A tryptophan, lying just ahead of the pair of cysteines typical of the thioredoxin fold, was the landmark of this site. Acidic loops and a helix bearing aromatic side chains lay nearby. The target was a thioredoxin domain-containing protein from a viral metagenome, and the binder was a nanobody of 124 residues.

Target sequence: MPQPIIEDTISLQAFLDLLKTNQGLIILKFGAEWCGPCKKIEQQVYAGFNQMPMNVQPIIVDVDDSFELYAFLKSKKMVKSIPTLLCYEKGNVSYVPDHVVVGANVDEINTFFQECFNKAKDLLH

Starting nanobody: QVQLQESGGGLVQAGGSLRLSCAASEHIPGVVVKGWFRQAPGKEREFVAAINTKIGDTYYADSVKGRFTISRDNAKRTQYLQMSSLKPEDTAVYYCAAKEVSRTRRRSRKFQYWGQGTQVTVSS

Computed backbone of the complex, before any changes:
């Protein structure tokens, strides 16, 4: 069981602070209410988050509500479109993610979650 | 109490242009997104365009990218949708909308303010 999913609005500083205390992985999913492709993968993303080990902190980022965090990462070219998932591994305190998946392709998202699962399990040992 | 009112709809030939306007009856504190949606007969309402009022980013449905432009004039409490290269498929009732920032999951993330709609008809 991962950490509870953070769905509340998150500031840039709160995100950077989370990186400093990361015990495994932090996984961000960027989306919005008006985004059709985001809605299509919603169940897949929740299922993927809920299967992660206890050292994973999932975060759902609404780009309208958490606009400061989104704007920063977009200005750095770390997020270009939605949906996008970013993964930050333990020890990475920078805004540059270790793993990325862009778009709503089911197989690519499954691969992203499998990579994250394998890494999170390795970090538990 | 806050009302959004669209104007500028009408009948236009394919390839033509229209500019829709949406005026708010009063300032809405905390608005973070202004948007346009549309609904054709027998279809679900669909997203058209949005602008984030804090950072200025714009978003468009794929079907309208390159043809439609969203903008706003905060002093006039007005948002606009400039439509060009119109196609018969763009025929719909167009709705403007506004969304306040949501701080928690428990609050609705949906648009809270809606206009009554304006008809756009694109003839062949």
């Amino acid at each position: 069981m991962p950490q509870p999913i953070i769905e509340d609005t998150i500031s840039l500083q709160a995100f950077l602070d989370l990186l400093k205390t990361n015990q495994g992985l932090i996984i961000l999913k960027f989306g919005a209410e008006w985004c059709g492709p985001c809605k299509k993968i919603e169940q897949q993303v929740y299922a993927g988050f809920n299967q992660m080990p206890m050292n994973v902190q999932p975060i759902i980022v609404d780009v309208d509500d958490s606009f400061e965090l989104y704007a920063f990462l977009k200005s750095k070219k770390m997020v270009k479109s939605i949906p996008t998932l970013l993964c930050y591994e333990k020890g990475n305190v920078s805004y540059v993610p270790d793993h990325v998946v862009v778009g709503a392709n089911v197989d690519e998202i499954n691969t992203f979650f499998q990579e994250c699962f394998n890494k999170a399990k390795d970090l538990l040992h | 109490q806050v009302q959004l009112q669209e104007s500028g709809g009408g009948l236009v030939q394919a390839g033509g242009s229209l500019r829709l306007s949406c005026a708010a009856s009063e300032h809405i504190p905390g608005v973070v997104v202004k948007g346009w949606f549309r609904q054709a007969p027998g279809k679900e309402r669909e997203f058209v365009a949005a602008i984030n009022t804090k950072i200025g980013d714009t978003y468009y449905a794929d079907s309208v990218k390159g043809r439609f432009t969203i903008s706003r004039d905060n002093a006039k409490r007005t948002q606009y949708l400039q439509m060009s290269s119109l196609k018969p498929e763009d025929t719909a009732v167009y709705y403007c909308a506004a969304k306040e920032v949501s701080r928690t999951r428990r609050r609705s993330r949906k648009f809270q303010y809606w206009g009554q709609g304006t008809q756009v008809t694109v003839s062949s």

All structures and outcomes came from evaluating computer-modelled interfaces, and none was measured. Each step made substitutions in the template, the best nanobody found up to that point. Residues are numbered sequentially along each chain, without an antibody numbering scheme.

## Step 1: G56D/V101P

Gly56 in CDR2 had no steady contact with the target, while Val101 in CDR3 packed against target Asp65. The double mutant looked like an improvement in predicted binding and became the template.

Asp56 found no lasting partner, and Pro101 only grazed target Asp64, Asp65 and Phe67. The binder's Lys99 moved its salt bridge from Asp65 to Asp64, and its Arg109 gained packing against Asp65. Proline may have stiffened CDR3 in a useful shape, but neither substitution was tested alone.

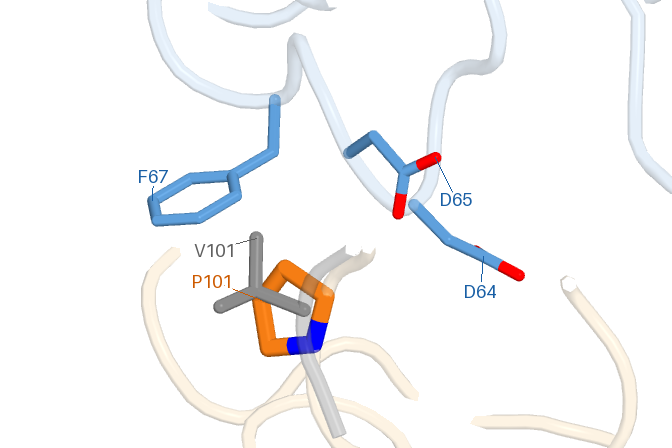
V101P beside target Asp64, Asp65 and Phe67, with the old side chain gray, the new one orange and target residues blue. In every panel, a dashed line is a polar contact in that particular model; only those that persist from model to model count as bonds in the text.

## Step 2: R109V

Arg109 in CDR3 hydrogen-bonded to the backbone of target Glu7, packed against Asp62 and Asp65, and formed a salt bridge with Asp65. R109V was expected to weaken the complex greatly, and the template was kept.

The variant could not be placed reliably on the target. Valine is short and uncharged, so it probably could neither reach nor complement this acidic patch.

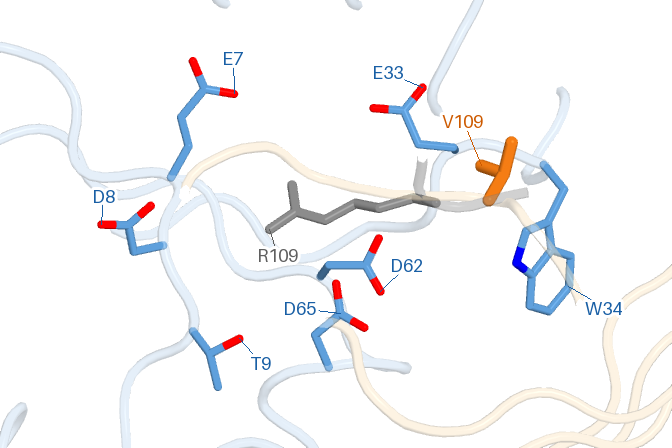
R109V with target Glu7, Asp8, Thr9, Glu33, Trp34, Asp62 and Asp65.

## Step 3: K54R/R109V

The same replacement of Arg109 was joined by a change at Lys54 in CDR2, which lay against target Phe67. With both substitutions, predicted engagement was severely impaired.

Again no dependable binding geometry emerged. R109V had been enough to cause this alone, so the step showed little about Arg54 except that it offered no rescue.

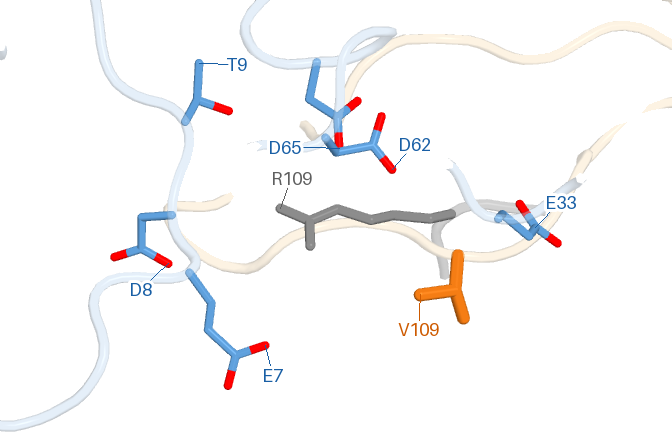
R109V with target Glu7, Asp8, Thr9, Glu33, Asp62 and Asp65.

## Step 4: K110E

Lys110 in CDR3 rested against target Glu33. Introduced into the template, K110E compromised the predicted affinity.

Glu110 made no steady contact. The binder's Arg109 gained a salt bridge with target Asp62, but its Arg105 stopped packing against Glu7. The new carboxylate was probably repelled by the acidic surface that lysine had suited.

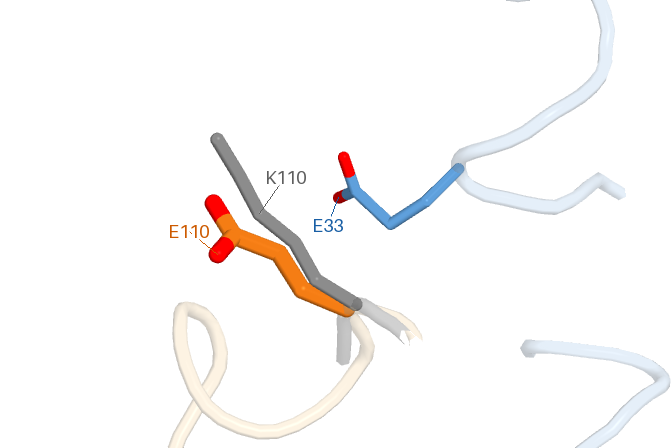
K110E beside target Glu33.

## Step 5: D57S/T104G

Asp57 in CDR2 packed against target Lys74 and formed a salt bridge with it, while Thr104 in CDR3 lay against target Asp8. The variant was predicted to bind far less tightly than the template.

Its position on the target was uncertain. Serine removed a charge pair, and glycine removed a side chain and may have loosened CDR3. This step could not separate those effects.

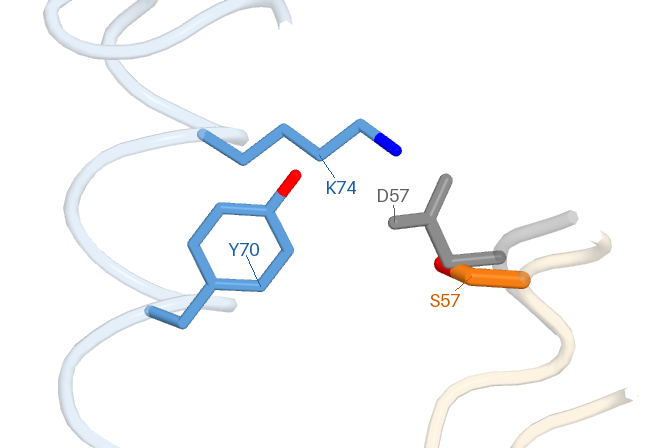
D57S near target Tyr70 and Lys74.

## Step 6: I55P/R103K

Ile55 in CDR2 packed against Ala71 of the target helix, and Arg103 in CDR3 hydrogen-bonded through its backbone to target Thr9. As a result of I55P/R103K, computed affinity fell sharply.

No convincing complex was obtained. Lysine could in principle make the same backbone bonds as arginine, so suspicion fell on proline, which might have distorted CDR2.

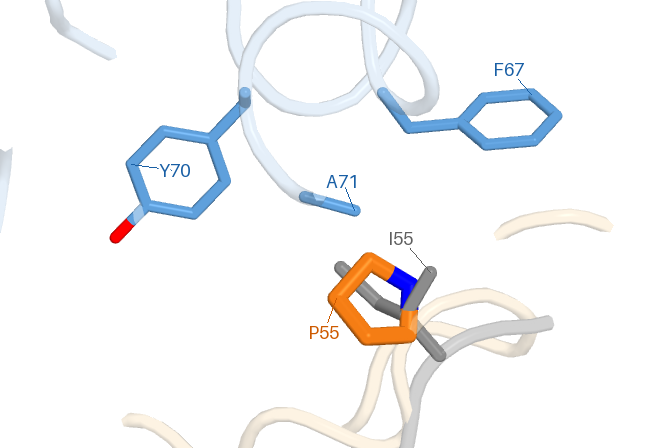
I55P near target Phe67, Tyr70 and Ala71, with the variant laid onto the earlier design's pose.

## Step 7: I55P/Y59S

Here the change at Ile55, the partner of target Ala71, accompanied one at Tyr59 in CDR2, which packed against target Trp34. In the predictions, this mutant looked like a long step backward.

It too lacked a trustworthy placement. Serine could hardly replace an aromatic ring against the tryptophan, but Pro55 was shared with the preceding variant, so the cost of Y59S remained unknown.

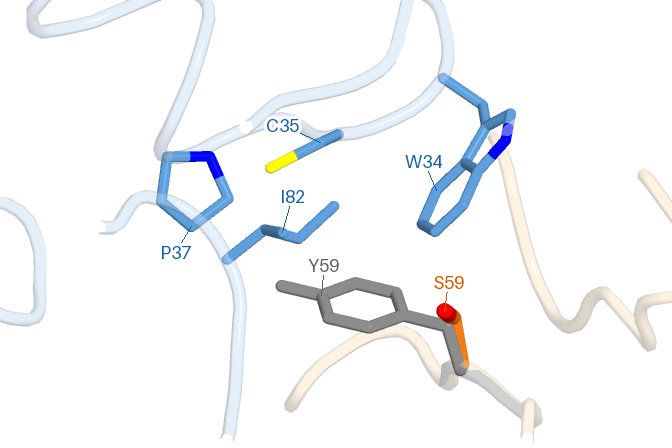
Y59S near target Trp34, Cys35, Pro37 and Ile82, with the variant superimposed on the earlier design's pose.

## Step 8: K34Y/D57S

The binder's Lys34, in CDR1, had no steady target contact, and its Asp57 was paired with target Lys74. K34Y/D57S was expected to weaken the complex.

Tyr34 stayed out of contact, Ser57 hydrogen-bonded to Lys74, and the binder's Pro101 packed against target Phe67. A neutral hydrogen bond may have been a poor exchange for the salt bridge. Because this Ser57 variant still docked, Gly104 became the likelier cause of the uncertain placement in step 5.

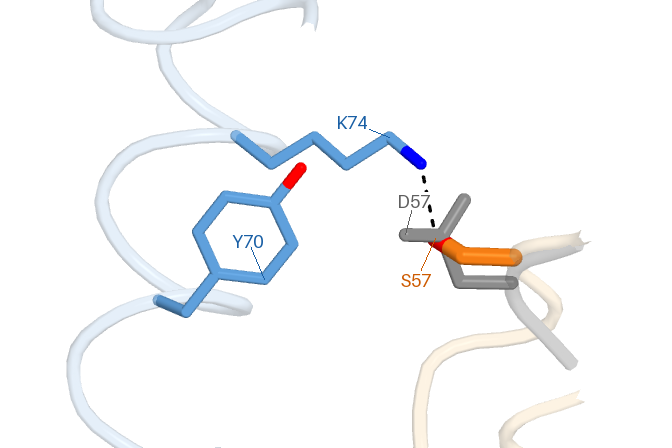
D57S with target Tyr70 and Lys74.

## Step 9: I55L

Ile55, lying against target Ala71, was exchanged for its isomer. With leucine there, predicted engagement was drastically impaired.

The nanobody no longer settled into a credible orientation. Since size and hydrophobicity hardly changed, shape was the likely issue: isoleucine branches next to the backbone, whereas leucine carries its bulk farther out and may have fitted the helix poorly.

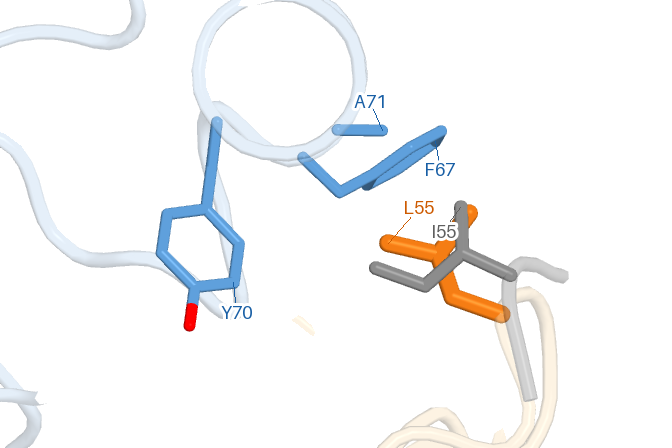
I55L facing target Phe67, Tyr70 and Ala71.

## Step 10: D57S/P101V

Asp57 was paired with target Lys74, and Pro101 brushed target Asp64, Asp65 and Phe67. Introducing serine at the first position and restoring valine at the second lowered the predicted affinity.

Ser57 again hydrogen-bonded to Lys74. Val101 packed against Asp65, while the binder's Arg109 lost its packing there, reversing a change seen in step 1. This was consistent with proline helping to arrange CDR3, although Ser57 could also have explained the decline.

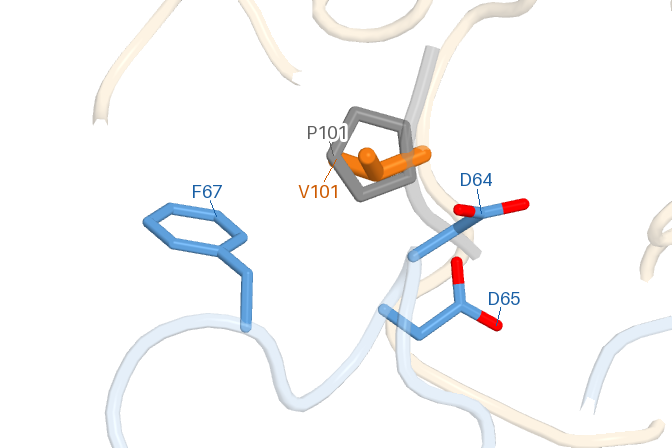
P101V beside target Asp64, Asp65 and Phe67.

## Step 11: V32I/T104G

Val32 in CDR1 packed against target Phe67, and Thr104 against target Asp8. The modelled complex was much less tight than that of the template.

No reliable arrangement was found. Both Gly104 variants had now behaved this way, suggesting that CDR3 needed the threonine, though crowding by the larger Ile32 could not be excluded.

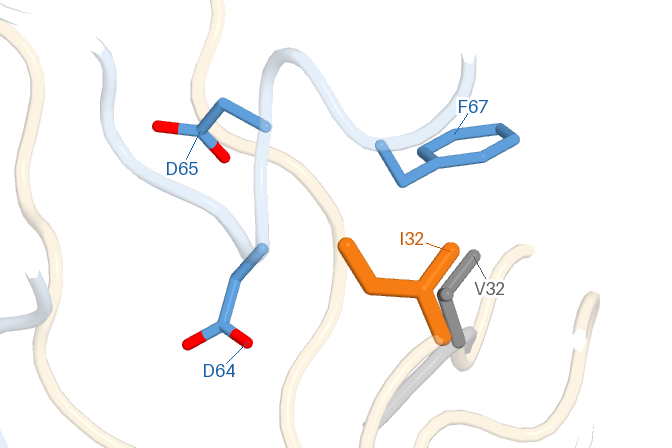
V32I near target Asp64, Asp65 and Phe67.

## Step 12: R109H/K110L

Arg109 engaged target Glu7, Asp62 and Asp65, and Lys110 touched target Glu33. As a result of replacing both, predicted affinity dropped steeply.

The binding mode was left unresolved. Histidine is shorter than arginine and mostly neutral, and leucine is uncharged, so CDR3 probably lost much of its attraction to the acidic loops.

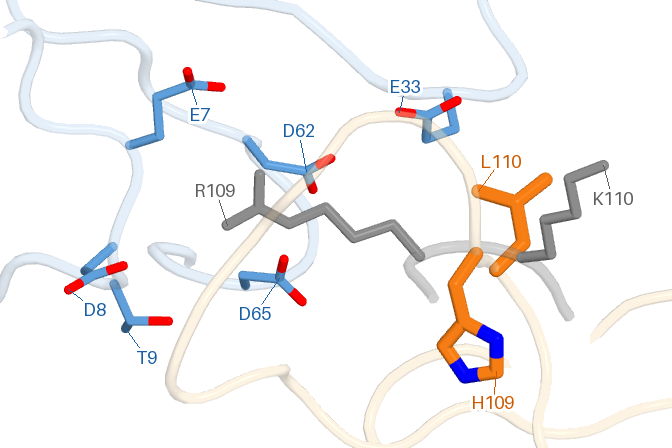
R109H/K110L with target Glu7, Asp8, Thr9, Glu33, Asp62 and Asp65.

## Step 13: D57I

Asp57, the salt-bridge partner of target Lys74, was replaced by a hydrophobic residue. The mutant looked like an improvement in computed binding and became the template.

Ile57 packed against target Tyr70, Ala71 and Lys74. The binder's Tyr59 also gained contact with target Val63, and its Pro101 with Phe67. The salt bridge was thus dispensable. Nonpolar packing on the helix apparently more than repaid its loss, which the small, polar serine could not do.

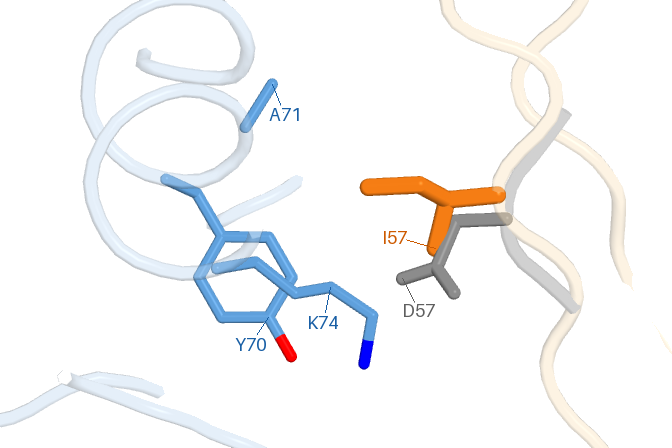
D57I against target Tyr70, Ala71 and Lys74.

## Step 14: T53W/F111L

Thr53 in CDR2 had no steady target contact, while Phe111 in CDR3 packed against target Trp34. T53W/F111L was expected to strengthen the complex and was carried forward as the template.

Leu111 kept the contact with Trp34, and Trp53 made no lasting contact. Elsewhere, the binder's Asn52 gained a hydrogen bond to target Asp64, and its Ile55 gained packing against Val63 and Tyr70. Packing was lost between Ile57 and target Lys74, Tyr59 and target Val63, and Lys99 and target Asp64. The benefit may have come from a reseating of CDR2, but it could not be assigned to either substitution.

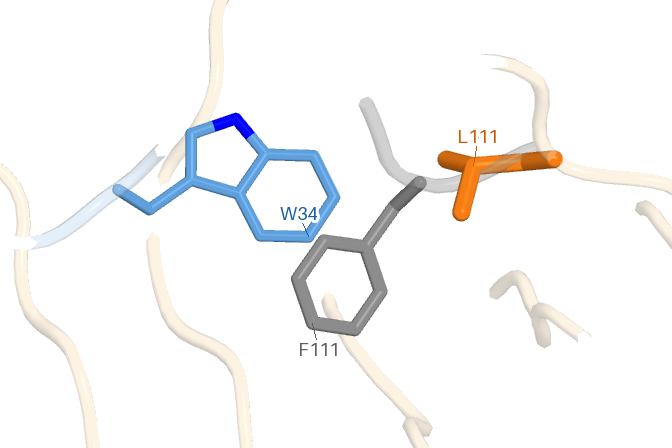
F111L beside target Trp34.

## Step 15: K54Y/I55A

Lys54 lay against target Phe67. Ile55 by now packed against target Val63, Phe67, Tyr70 and Ala71, and its backbone hydrogen-bonded to Lys74. With K54Y/I55A, predicted engagement was impaired.

Tyr54 spread across target Phe67, Glu68 and Ala71, while the binder's Asn52 and Ile57 gained contacts with Val63. Ala55 kept the backbone bond but packed only against Tyr70. The added contacts probably did not make up for the space that isoleucine had filled.

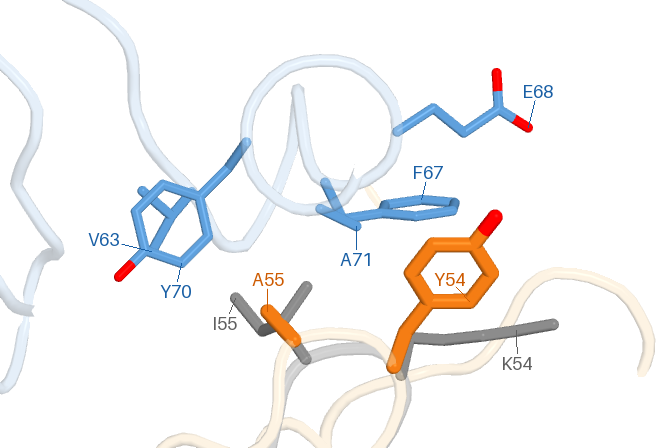
K54Y/I55A with target Val63, Phe67, Glu68, Tyr70 and Ala71.

## Step 16: V32R/P101L

Val32 packed against target Phe67, and Pro101 against Asp65 and Phe67. Introduced together, V32R and P101L badly compromised the predicted affinity.

Arg32 still touched Phe67, but Leu101 lay against Asp64 instead. The binder's Val33 and Lys99 gained contact with target Trp34, and Lys99 traded its salt bridge with Asp65 for one with Glu33. Ile55 lost target Ala71, and Arg103 lost its backbone pairing with target Thr9. These larger side chains, singly or together, probably pushed the loops out of register.

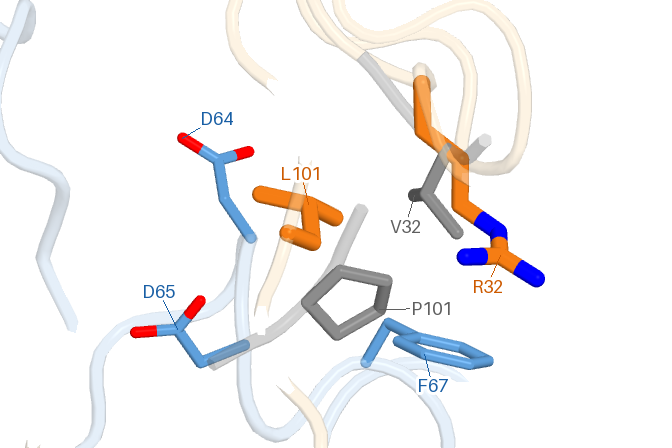
V32R/P101L near target Asp64, Asp65 and Phe67.

## What the predictions favored

The best design was the template from step 14, carrying T53W/G56D/D57I/V101P/F111L. Its predicted binding was far better than that of the starting nanobody, and its interface was modelled with confidence.

Final nanobody: QVQLQESGGGLVQAGGSLRLSCAASEHIPGVVVKGWFRQAPGKEREFVAAINWKIDITYYADSVKGRFTISRDNAKRTQYLQMSSLKPEDTAVYYCAAKEPSRTRRRSRKLQYWGQGTQVTVSS

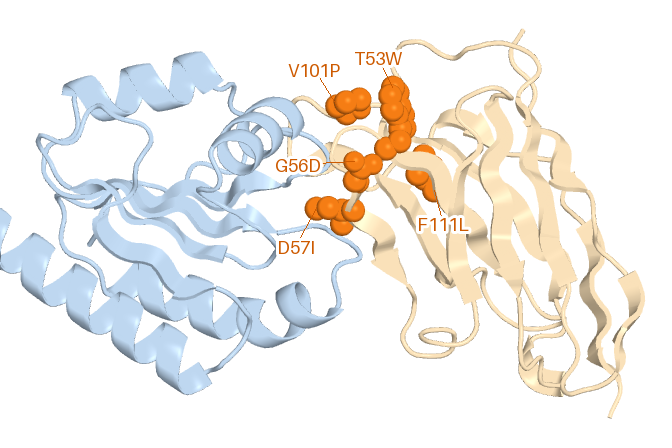
The whole final complex, with the target pale blue, the binder pale orange and side chains that differ from the start as orange spheres.

Along the target helix, the predictions favored closely fitting nonpolar side chains. The binder's Ile55 covered Phe67, Tyr70, Ala71 and nearby Val63, its Ile57 met Tyr70 and Ile82, and its Val32 and Lys54 lay against Phe67. Target Trp34 was surrounded by the binder's Phe37, Phe47, Ala50, Tyr59 and Leu111, so an aromatic ring was not required at position 111.

The acidic loops favored positive charge and hydrogen bonding. In the final model, the binder's Lys99, Arg105 and Arg109 paired with target Asp65, Glu7 and Glu33, respectively, Arg109 having changed partners along the way. Its Asn52 and Tyr59 hydrogen-bonded to target Asp64. The backbone of Ser102 and Arg103 held target Thr9, flanked in CDR3 by Pro101 and Thr104.

Single substitutions argued against valine at binder position 109, glutamate at 110 and even leucine at 55. Less directly, the paired substitutions discouraged proline or alanine at 55, serine at 57, glycine at 104, and larger residues at 32 and 101.